# An antibody Fv against a mycobacterial LAGLIDADG protein

A tryptophan near the end of a helix marks this binding site, with small alanines and an aspartate close by. The target is a homing endonuclease LAGLIDADG domain-containing protein from Mycobacteriaceae, possibly one domain of it. All structures here are computed, and every change in binding is a prediction rather than a measurement.

Target sequence: MKEATEDFVRGLIHSDGCRVVANDRGVKSIRYHFTNHSEDILNLFTAALDWLGIPWTRSTKYVVSIYRKAATARLDEFIGPKV

Starting Fv: VH: EVKLVESGGGLVKPGGSLKLSCAASGFTLENKLMSWVRQTADKRLEWVASIYLDVMIGYSGSVKGRFTISRDIARNILYLQMSSLRSEDTAMYYCARMLFLGTDSHHWGQGTLVTVSS VL: DVVVTQTPLSLPVSLGDQASISCRSSEVLTLGDGTTYLEWYLQKPGQSPKLLIYKASNRYPGVPDRFSGSGSGTDFTLKISRVEAEDLGVYYCFDARGRKRKFGGGTKLEIK

In silico complex, binder last:
């Protein structure tokens, strides 16, 4: 059951998202970004994250970002390389 | 007029199975958050399961692995397949359309009674 | 699992009194867009529960304005400014976040 929601989030991130290793003055961190110009698709993405208990931030009008260490680690458990 | 009508309740022995149905009219299930909530004799309410778009599906810990929520969009019916039933599953089971993602209306059915007893 | 605690369990009142019911959650119910996913329900005798308040403070359409919800984070309050006979029953708060979803234990509003 949770695999369906994880598969849905993975599909969206593979389609319109990215995983980034940020380097801020020598401190490395993992970030995920999801970009879409449809407010409905952004809201569906964040609803799926809420469903999984993964915190997110609306970093811009068109971008949802996941910064927290525990949240990106949780995504790493099921987001894999694009197939 | 929006209506939700539950059916399929009854008496079942521990370890048994039942399938509950919830017939919806006055709206379509497709993009609505549909839920099962149960109420025990002491009036406590417990969220049981929810489904949205067949991709956001959740269960309470007390039923996870034993119950399956599903729906038939063409017939506008919500289901709850219950298996490995226990005495603590005895309750009035309500079908509900809950607020979610800008949905602006909320409705409960009148419930169907499930009794799990030797 | 989230724990949602209501107090009091029973609230005896006289008609016309103000009533106040508390709900506390073990987790913050506010999500990324600043929305707080706390709902209040009333179940009158012999009826299914009915939604009163959503998003902590918004009255559901048709709910009288004597009902008000307040609070944020983990601590929430439902107030009834002038209790009427049709307000009697059991009140529940509900964590409406995603798949967490948990009802409080209920507060019975009853006549002294």
């Amino acid at each position: 059951m949770k695999e369906a929601t994880e598969d849905f989030v993975r599909g969206l991130i593979h389609s319109d998202g990215c995983r980034v290793v940020a380097n801020d003055r020598g401190v490395k961190s993992i970030r995920y970004h999801f970009t879409n110009h449809s407010e409905d698709i952004l809201n569906l993405f964040t609803a799926a994250l809420d469903w999984l208990g993964i915190p997110w931030t609306r970093s811009t009008k068109y971008v949802v970002s996941i910064y927290r260490k525990a949240a990106t680690a949780r995504l790493d458990e099921f987001i894999g390389p694009k197939v | 007029e929006v209506k939700l009508v539950e059916s399929g309740g009854g008496l079942v022995k521990p370890g048994g199975s039942l399938k509950l149905s919830c017939a919806a009219s006055g709206f379509t299930l497709e993009n609505k958050l549909m839920s099962w909530v149960r109420q025990t004799a002491d009036k406590r309410l417990e969220w049981v399961a929810s489904i949205y778009l067949d991709v956001m599906i959740g269960y309470s810990g007390s039923v996870k692995g034993r119950f399956t929520i599903s729906r038939d969009i063409a017939r506008n019916i919500l289901y709850l397949q219950m298996s490995s039933l226990r005495s603590e599953d005895t309750a009035m089971y309500y079908c509900a359309r809950m607020l979610f993602l800008g949905t602006d209306s909320h409705h409960w059915g009148q419930g169907t009674l499930v009794t799990v007893s030797s | 699992d989230v724990v949602v605690t209501q107090t009091p369990l029973s609230l005896p009142v006289s008609l016309g009194d103000q009533a106040s019911i508390s709900c506390r959650s073990s987790e913050v119910l506010t999500l990324g867009d600043g929305t707080t996913y706390l709902e209040w329900y009333l179940q009158k005798p012999g009826q299914s529960p009915k939604l009163l308040i959503y998003k902590a403070s918004n009255r559901y359409p048709g709910v009288p304005d004597r009902f008000s919800g307040s609070g944020s984070g983990t601590d929430f309050t439902l107030k009834i400014s002038r209790v009427e006979a049709e307000d009697l029953g059991v009140y529940y708060c509900f964590d409406a976040r995603g798949r967490k979803r948990k009802f409080g234990g209920g507060t019975k509003l009853e006549i002294k």

Numbering runs sequentially along each chain. Binder residues are labelled VH or VL, and unlabelled residues belong to the target. The tryptophan, Trp51, initially touches VH Leu33, Ser50, Met56, Ile57 and Phe100, along with VL Arg99. Each trial is compared with the parent, the best design so far.

## The heavy chain along the helix

Trial 1 makes VH Tyr52Lys in CDR-H2, where the tyrosine grazes Leu44. The variant ranks lower than the parent and is dropped. The lysine finds no lasting contact, and a flexible, charged side chain is probably a poor replacement for a ring beside a leucine.

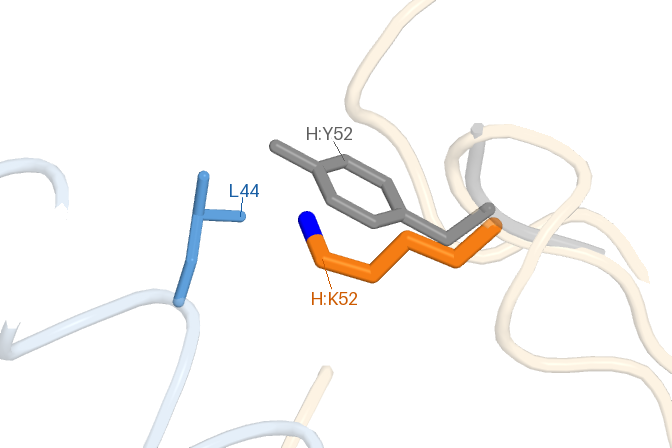
VH Tyr52Lys near Leu44, with the old side chain in gray, the new one in orange and target residues in blue. Here and below, any dashes link polar atoms that lie close in one sampled model; some don't hold up in repeat predictions, and the text doesn't count them.

Trial 2 tests VH Leu101Tyr in CDR-H3. The leucine rests against Asn43 and Ala47. The variant is predicted to bind more tightly and becomes the parent. Tyrosine keeps those contacts and extends to Thr46 and Asp50, hydrogen bonding with both. A ring with a polar tip seems well matched to a helix face that mixes alanine with polar side chains.

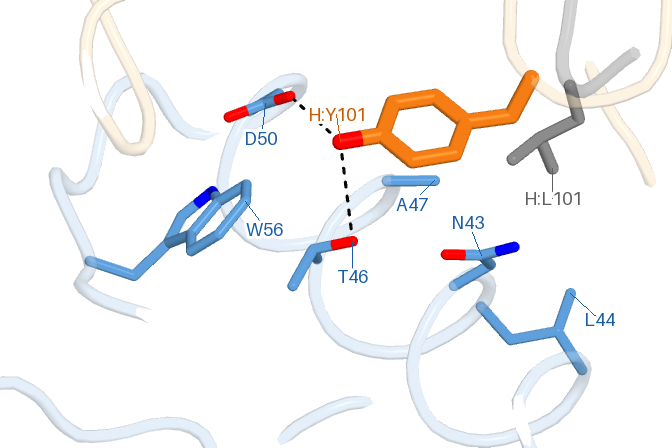
VH Leu101Tyr with Asn43, Thr46, Ala47 and Asp50.

## Around Asp50 and Trp56

Trial 3 pairs VL Asp33Ser with VL Gly98Phe. The aspartate, in CDR-L1, lies against Trp56 in a target loop, while the glycine, in CDR-L3, just reaches Asp50 and Trp51. The pair comes out far behind in the prediction and is discarded. No reliable pose emerges. A phenyl ring may not fit where the glycine sits, but the two substitutions cannot be separated here.

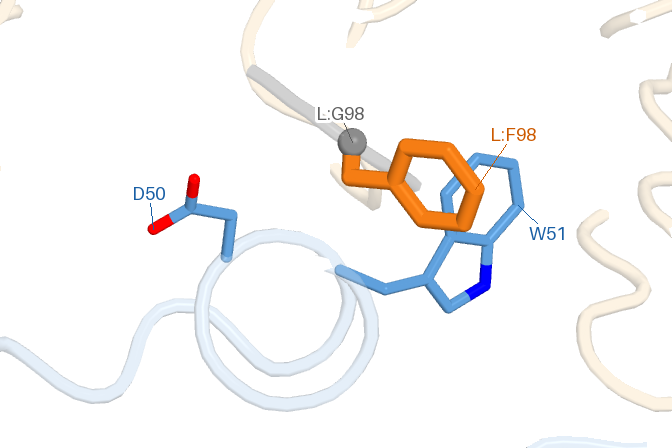
VL Gly98Phe near Asp50 and Trp51, with the variant laid onto the parent's pose.

Trial 4 removes hydroxyls through VH Tyr59Phe and VH Tyr101Phe. In this parent, VH Tyr59 has no persistent target contact, whereas VH Tyr101 spans Asn43, Thr46, Ala47 and Asp50. Binding is predicted to weaken greatly, so both tyrosines stay. VH Phe59 remains out of contact, VH Phe101 touches only Ala47, and VL Tyr37 loses its hydrogen bond to Asp50. The missing hydroxyl at VH 101 is the likelier cause, though it is not tested alone.

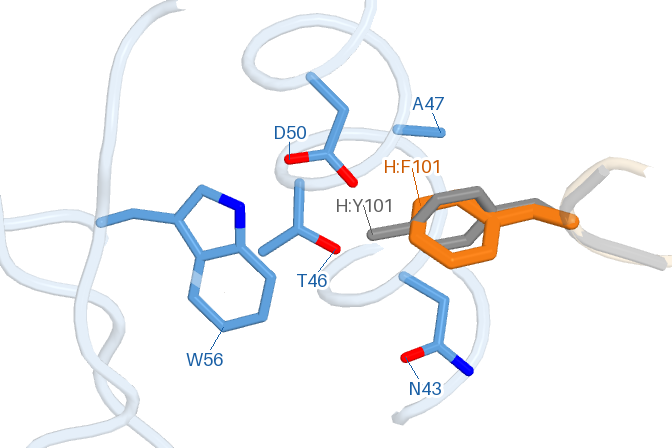
VH Tyr101Phe with Asn43, Thr46, Ala47 and Asp50.

Trial 5 combines VL Leu31Ile and VL Asp33Asn. The leucine contacts Asp50 and Gly53, and the aspartate contacts Trp56. This design outperforms the parent in silico, and both substitutions carry forward. Isoleucine keeps the Asp50 contact, asparagine keeps Trp56, and VL Gly32 between them gains a backbone-to-backbone hydrogen bond with Trp56. Branching at VL 31 or the loss of charge at VL 33 may help settle the loop, but the gain belongs to the pair.

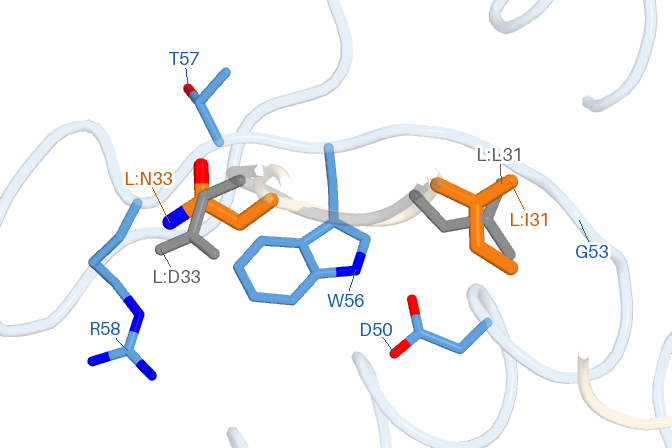
VL Leu31Ile and VL Asp33Asn with Asp50, Gly53 and Trp56.

## The Leu44 edge

Trial 6 introduces VH Leu53Tyr and VH Thr103Ser. The leucine only brushes Leu44, and the threonine has no consistent contact. The variant ranks higher and takes over as parent. VH Tyr53 now packs against Leu44, while VH Ser103 stays clear of the target. Better coverage of a hydrophobic side chain is a plausible explanation, although an indirect effect of the serine remains possible.

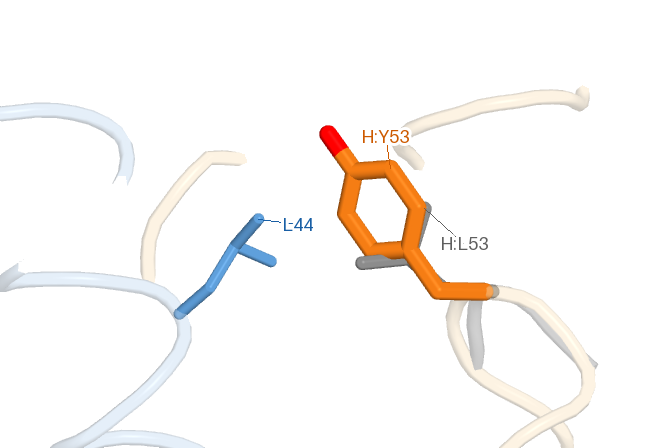
VH Leu53Tyr beside Leu44.

## The light-chain loops and CDR-H2

Trial 7 makes VL Gly98Val, at the glycine that skims Asp50 and Trp51. The variant is predicted to bind far more weakly and is set aside. Valine packs against both residues, and VH Tyr52 gains contact with Trp51. However, VH Phe100 and VH Tyr101 lose their packing on Asp50, and the bond from VL Gly32 to Trp56 disappears. Even this modest side chain appears to push its neighbours out of place.

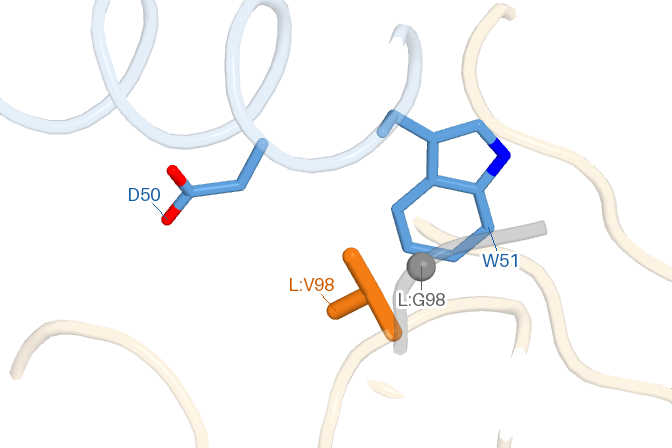
VL Gly98Val with Asp50 and Trp51.

Trial 8 joins VL Asn33Tyr to VL Gly98Phe, replacing the asparagine against Trp56 and the glycine near Asp50 and Trp51. The design underperforms badly in silico, leaving the parent unchanged. The complex has no dependable pose. Crowding at VL 98 would fit the valine result, so little can be concluded about tyrosine at VL 33.

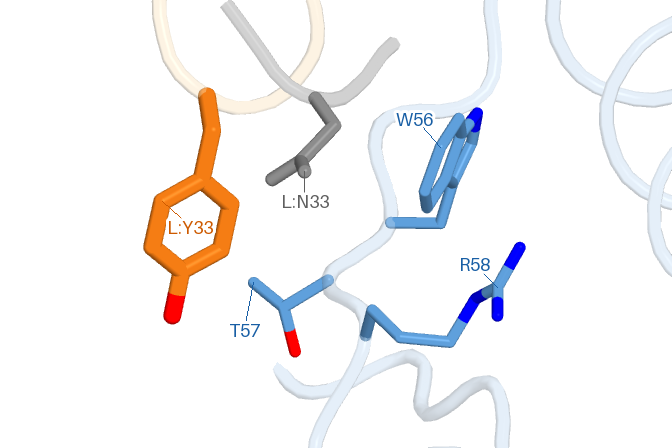
VL Asn33Tyr near Trp56, Thr57 and Arg58, with the variant laid onto the parent's pose.

Trial 9 tests VL Gly32Trp, where the glycine backbone bonds to that of Trp56. It ranks far lower and is not kept. The new ring lies against Pro55 and Trp56, but the backbone bond is gone. VL Ile31 and VH Phe100 also leave Asp50, and VL Asn33 leaves Trp56. The loop probably needs a close approach or a backbone shape that glycine allows.

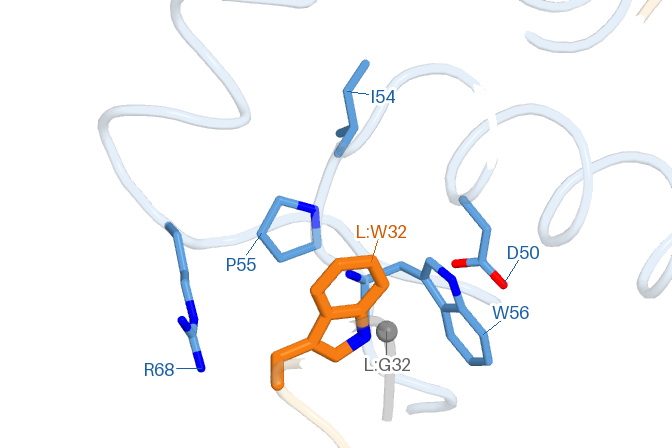
VL Gly32Trp with Asp50, Pro55 and Trp56, with the parent laid onto the new pose.

Trial 10 combines VH Gly58Pro and VL Tyr37Ile. The glycine lightly touches Trp51, while the tyrosine packs against Asp50 and hydrogen bonds to it. Together they are predicted to weaken binding sharply, and neither is retained. No trustworthy pose is found. Proline could distort CDR-H2 and isoleucine cannot supply the hydrogen bond, so either might be responsible.

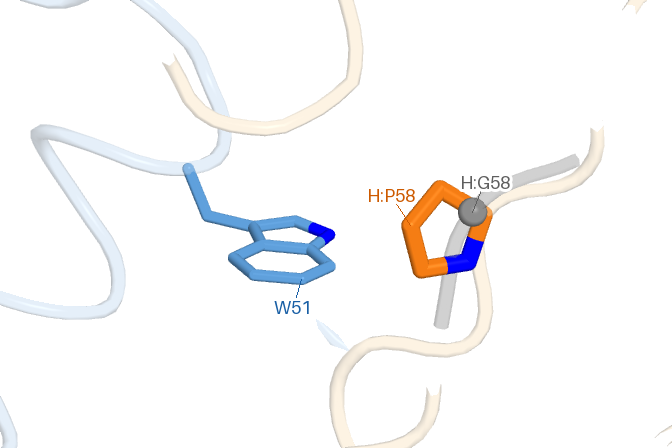
VH Gly58Pro near Trp51, with the variant laid onto the parent's pose.

Trial 11 makes VH Met56Leu and VL Asn33Asp. The methionine covers Ala47, Ala48 and Trp51, and the asparagine sits against Trp56. The parent stands, as this variant comes out far behind in the prediction. Both new residues keep those contacts, and the leucine adds Thr5. Elsewhere, VH Val55 loses its backbone-to-backbone bond with Thr5, VH Phe100 leaves Asp50, and VL Tyr37 loses its bond to Asp50. Branched leucine may fit less well than flexible methionine, and the restored negative charge may also contribute.

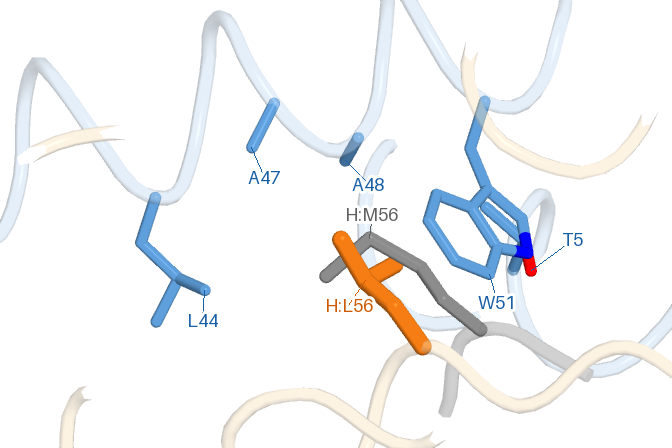
VH Met56Leu with Thr5, Ala47, Ala48 and Trp51.

Trial 12 makes VL Gly32Ser at the glycine bonded to the Trp56 backbone. The variant is predicted to bind much more weakly and is dropped. Serine packs against Trp56 and hydrogen bonds with it, including its backbone, so the contacts alone do not explain the loss. Since both serine and tryptophan fare poorly here, the loop may depend on glycine's conformational freedom.

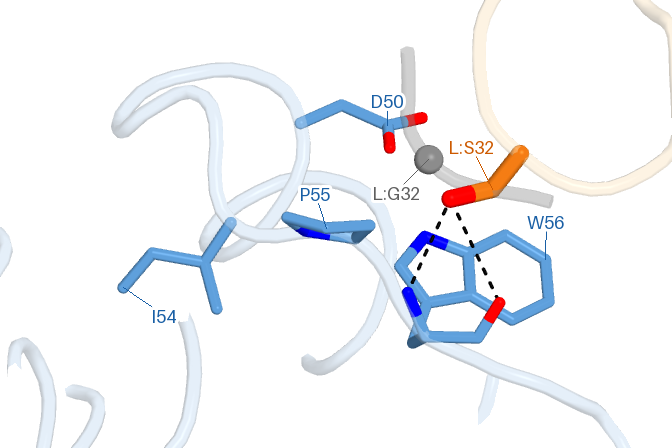
VL Gly32Ser with Ile54, Pro55 and Trp56.

Trial 13 tests VL Ile31Thr, where the isoleucine packs against Asp50. It ranks lower, and isoleucine stays. Threonine scarcely reaches Asp50, and VL Gly32 loses its backbone bond to Trp56. Threonine is also beta-branched, so branching alone seems insufficient without the nonpolar bulk.

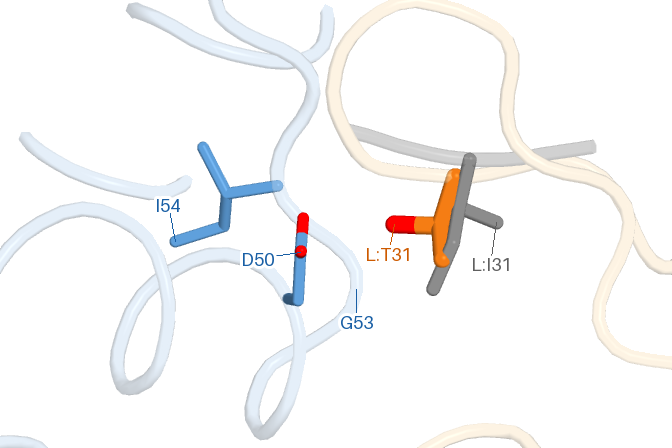
VL Ile31Thr with Asp50, Gly53 and Ile54.

Trial 14 pairs VH Met56Leu with VL Arg99Ser. The methionine lies over Ala47, Ala48 and Trp51. The arginine packs against Trp51 and forms a salt bridge with Glu3, though it also sits near the like-charged Arg74. The variant underperforms by a wide margin in silico and is discarded. Serine keeps the Trp51 contact and removes the possible repulsion, but gives up the salt bridge. Leucine again adds Thr5, and VH Tyr52 gains Leu44, while VH Val55 loses its hydrogen bonds to Thr5 and VH Phe100 leaves Asp50. The overlap with trial 11 casts suspicion on the leucine without isolating it.

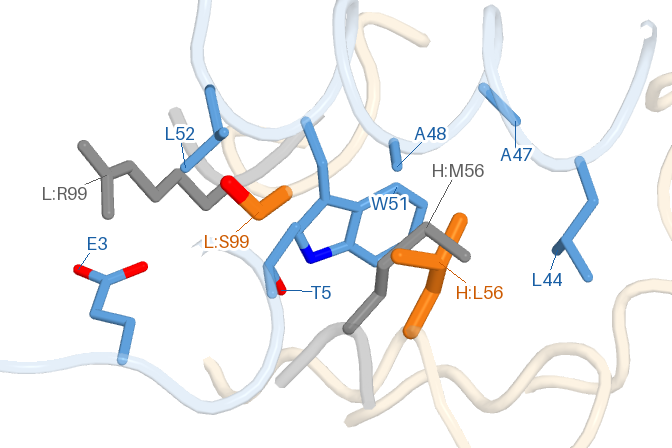
VH Met56Leu and VL Arg99Ser with Glu3, Thr5, Ala47, Ala48 and Trp51.

Trial 15 makes VL Ile31His, replacing the isoleucine against Asp50. It comes out behind in the prediction and is not carried forward. Histidine only grazes Asp50 and Gly53, and the bond between VL Gly32 and Trp56 is lost, as with threonine. Both results suggest that isoleucine's packing helps position the adjacent backbone.

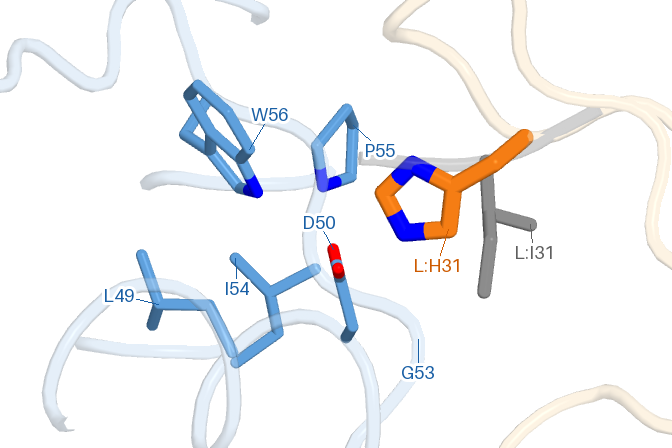
VL Ile31His with Asp50, Gly53 and Trp56.

## The CDR3 loops at Asp50 and Trp51

Trial 16 combines VH Phe100Glu and VL Tyr37Phe. The phenylalanine covers Ala47, Asp50 and Trp51, and the tyrosine hydrogen bonds to Asp50. Predicted binding is far weaker, so the parent is retained. Glutamate makes no stable contact, and VL Phe37 touches Asp50 without bonding to it. VH Tyr101 also loses its packing on Asn43 and its bonds to Thr46. Placing a carboxylate near Asp50 and removing a hydrogen-bond donor are both plausible costs.

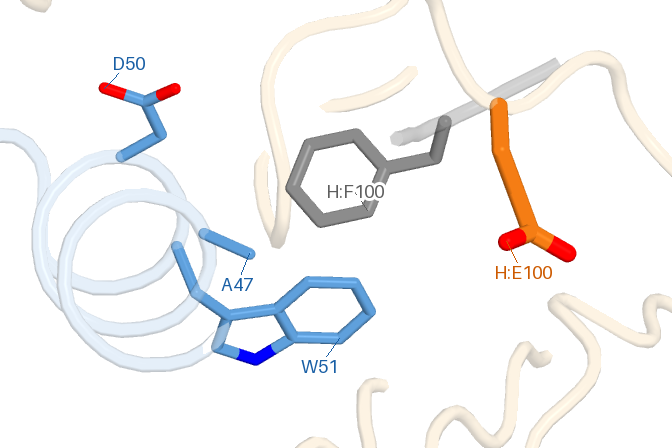
VH Phe100Glu with Ala47, Asp50 and Trp51.

Trial 17 tests VL Gly98Arg at the glycine lightly contacting Asp50 and Trp51. It ranks far lower and is dropped. Arginine packs against both but forms no salt bridge with Asp50, and VH Phe100 loses its contact there. As with valine, lack of room is the likely explanation.

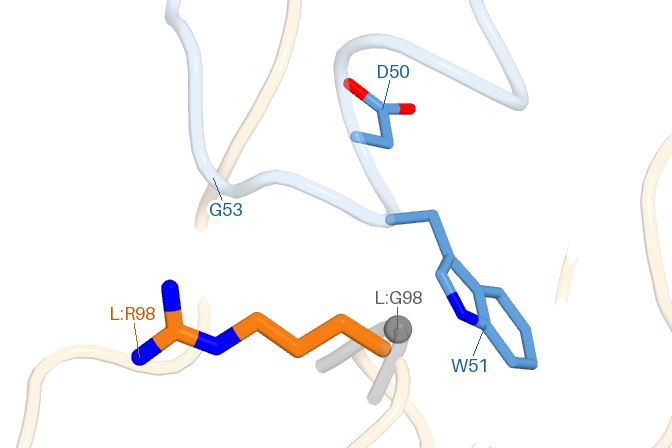
VL Gly98Arg with Asp50, Trp51 and Gly53.

## The resulting interface

The best design overall comes from trial 6. It carries VH Leu53Tyr, Leu101Tyr and Thr103Ser, plus VL Leu31Ile and Asp33Asn. It ranks far higher than the starting Fv, and its interface is predicted with confidence.

Final Fv: VH: EVKLVESGGGLVKPGGSLKLSCAASGFTLENKLMSWVRQTADKRLEWVASIYYDVMIGYSGSVKGRFTISRDIARNILYLQMSSLRSEDTAMYYCARMLFYGSDSHHWGQGTLVTVSS VL: DVVVTQTPLSLPVSLGDQASISCRSSEVLTIGNGTTYLEWYLQKPGQSPKLLIYKASNRYPGVPDRFSGSGSGTDFTLKISRVEAEDLGVYYCFDARGRKRKFGGGTKLEIK

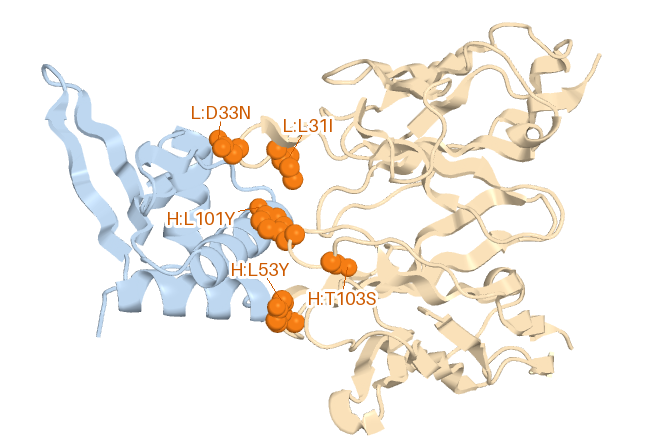
The final complex, with the target in pale blue, the binder in pale orange and side chains that differ from the start as orange spheres.

## What this target wants from a binder

The predictions favor nonpolar coverage of Ala47, Ala48 and Trp51, supplied chiefly by VH Met56 and VH Phe100, with VH Leu33 also against the tryptophan. Around Asp50 they favor hydroxyl-bearing rings: VH Tyr101, which also bonds to Thr46, and VL Tyr37. The clearest single gain is tyrosine at VH 101.

At the edges, the favored design bonds to the target backbone through VH Val55 at Thr5 and VL Gly32 at Trp56. Nonpolar VL Ile31 appears to support the latter bond. VH Tyr53 covers Leu44, VL Asn33 meets Trp56, and VL Arg99 pairs with Glu3. Support for these three residues, as for VH Met56, VH Phe100 and VL Tyr37, comes only from paired substitutions.

The predictions argue against lysine at VH 52, polar replacements at VL 31 and, most strongly, adding side chains at VL Gly32 or VL Gly98. At these glycines, every variant tried is predicted to bind far more weakly, even when it makes new contacts.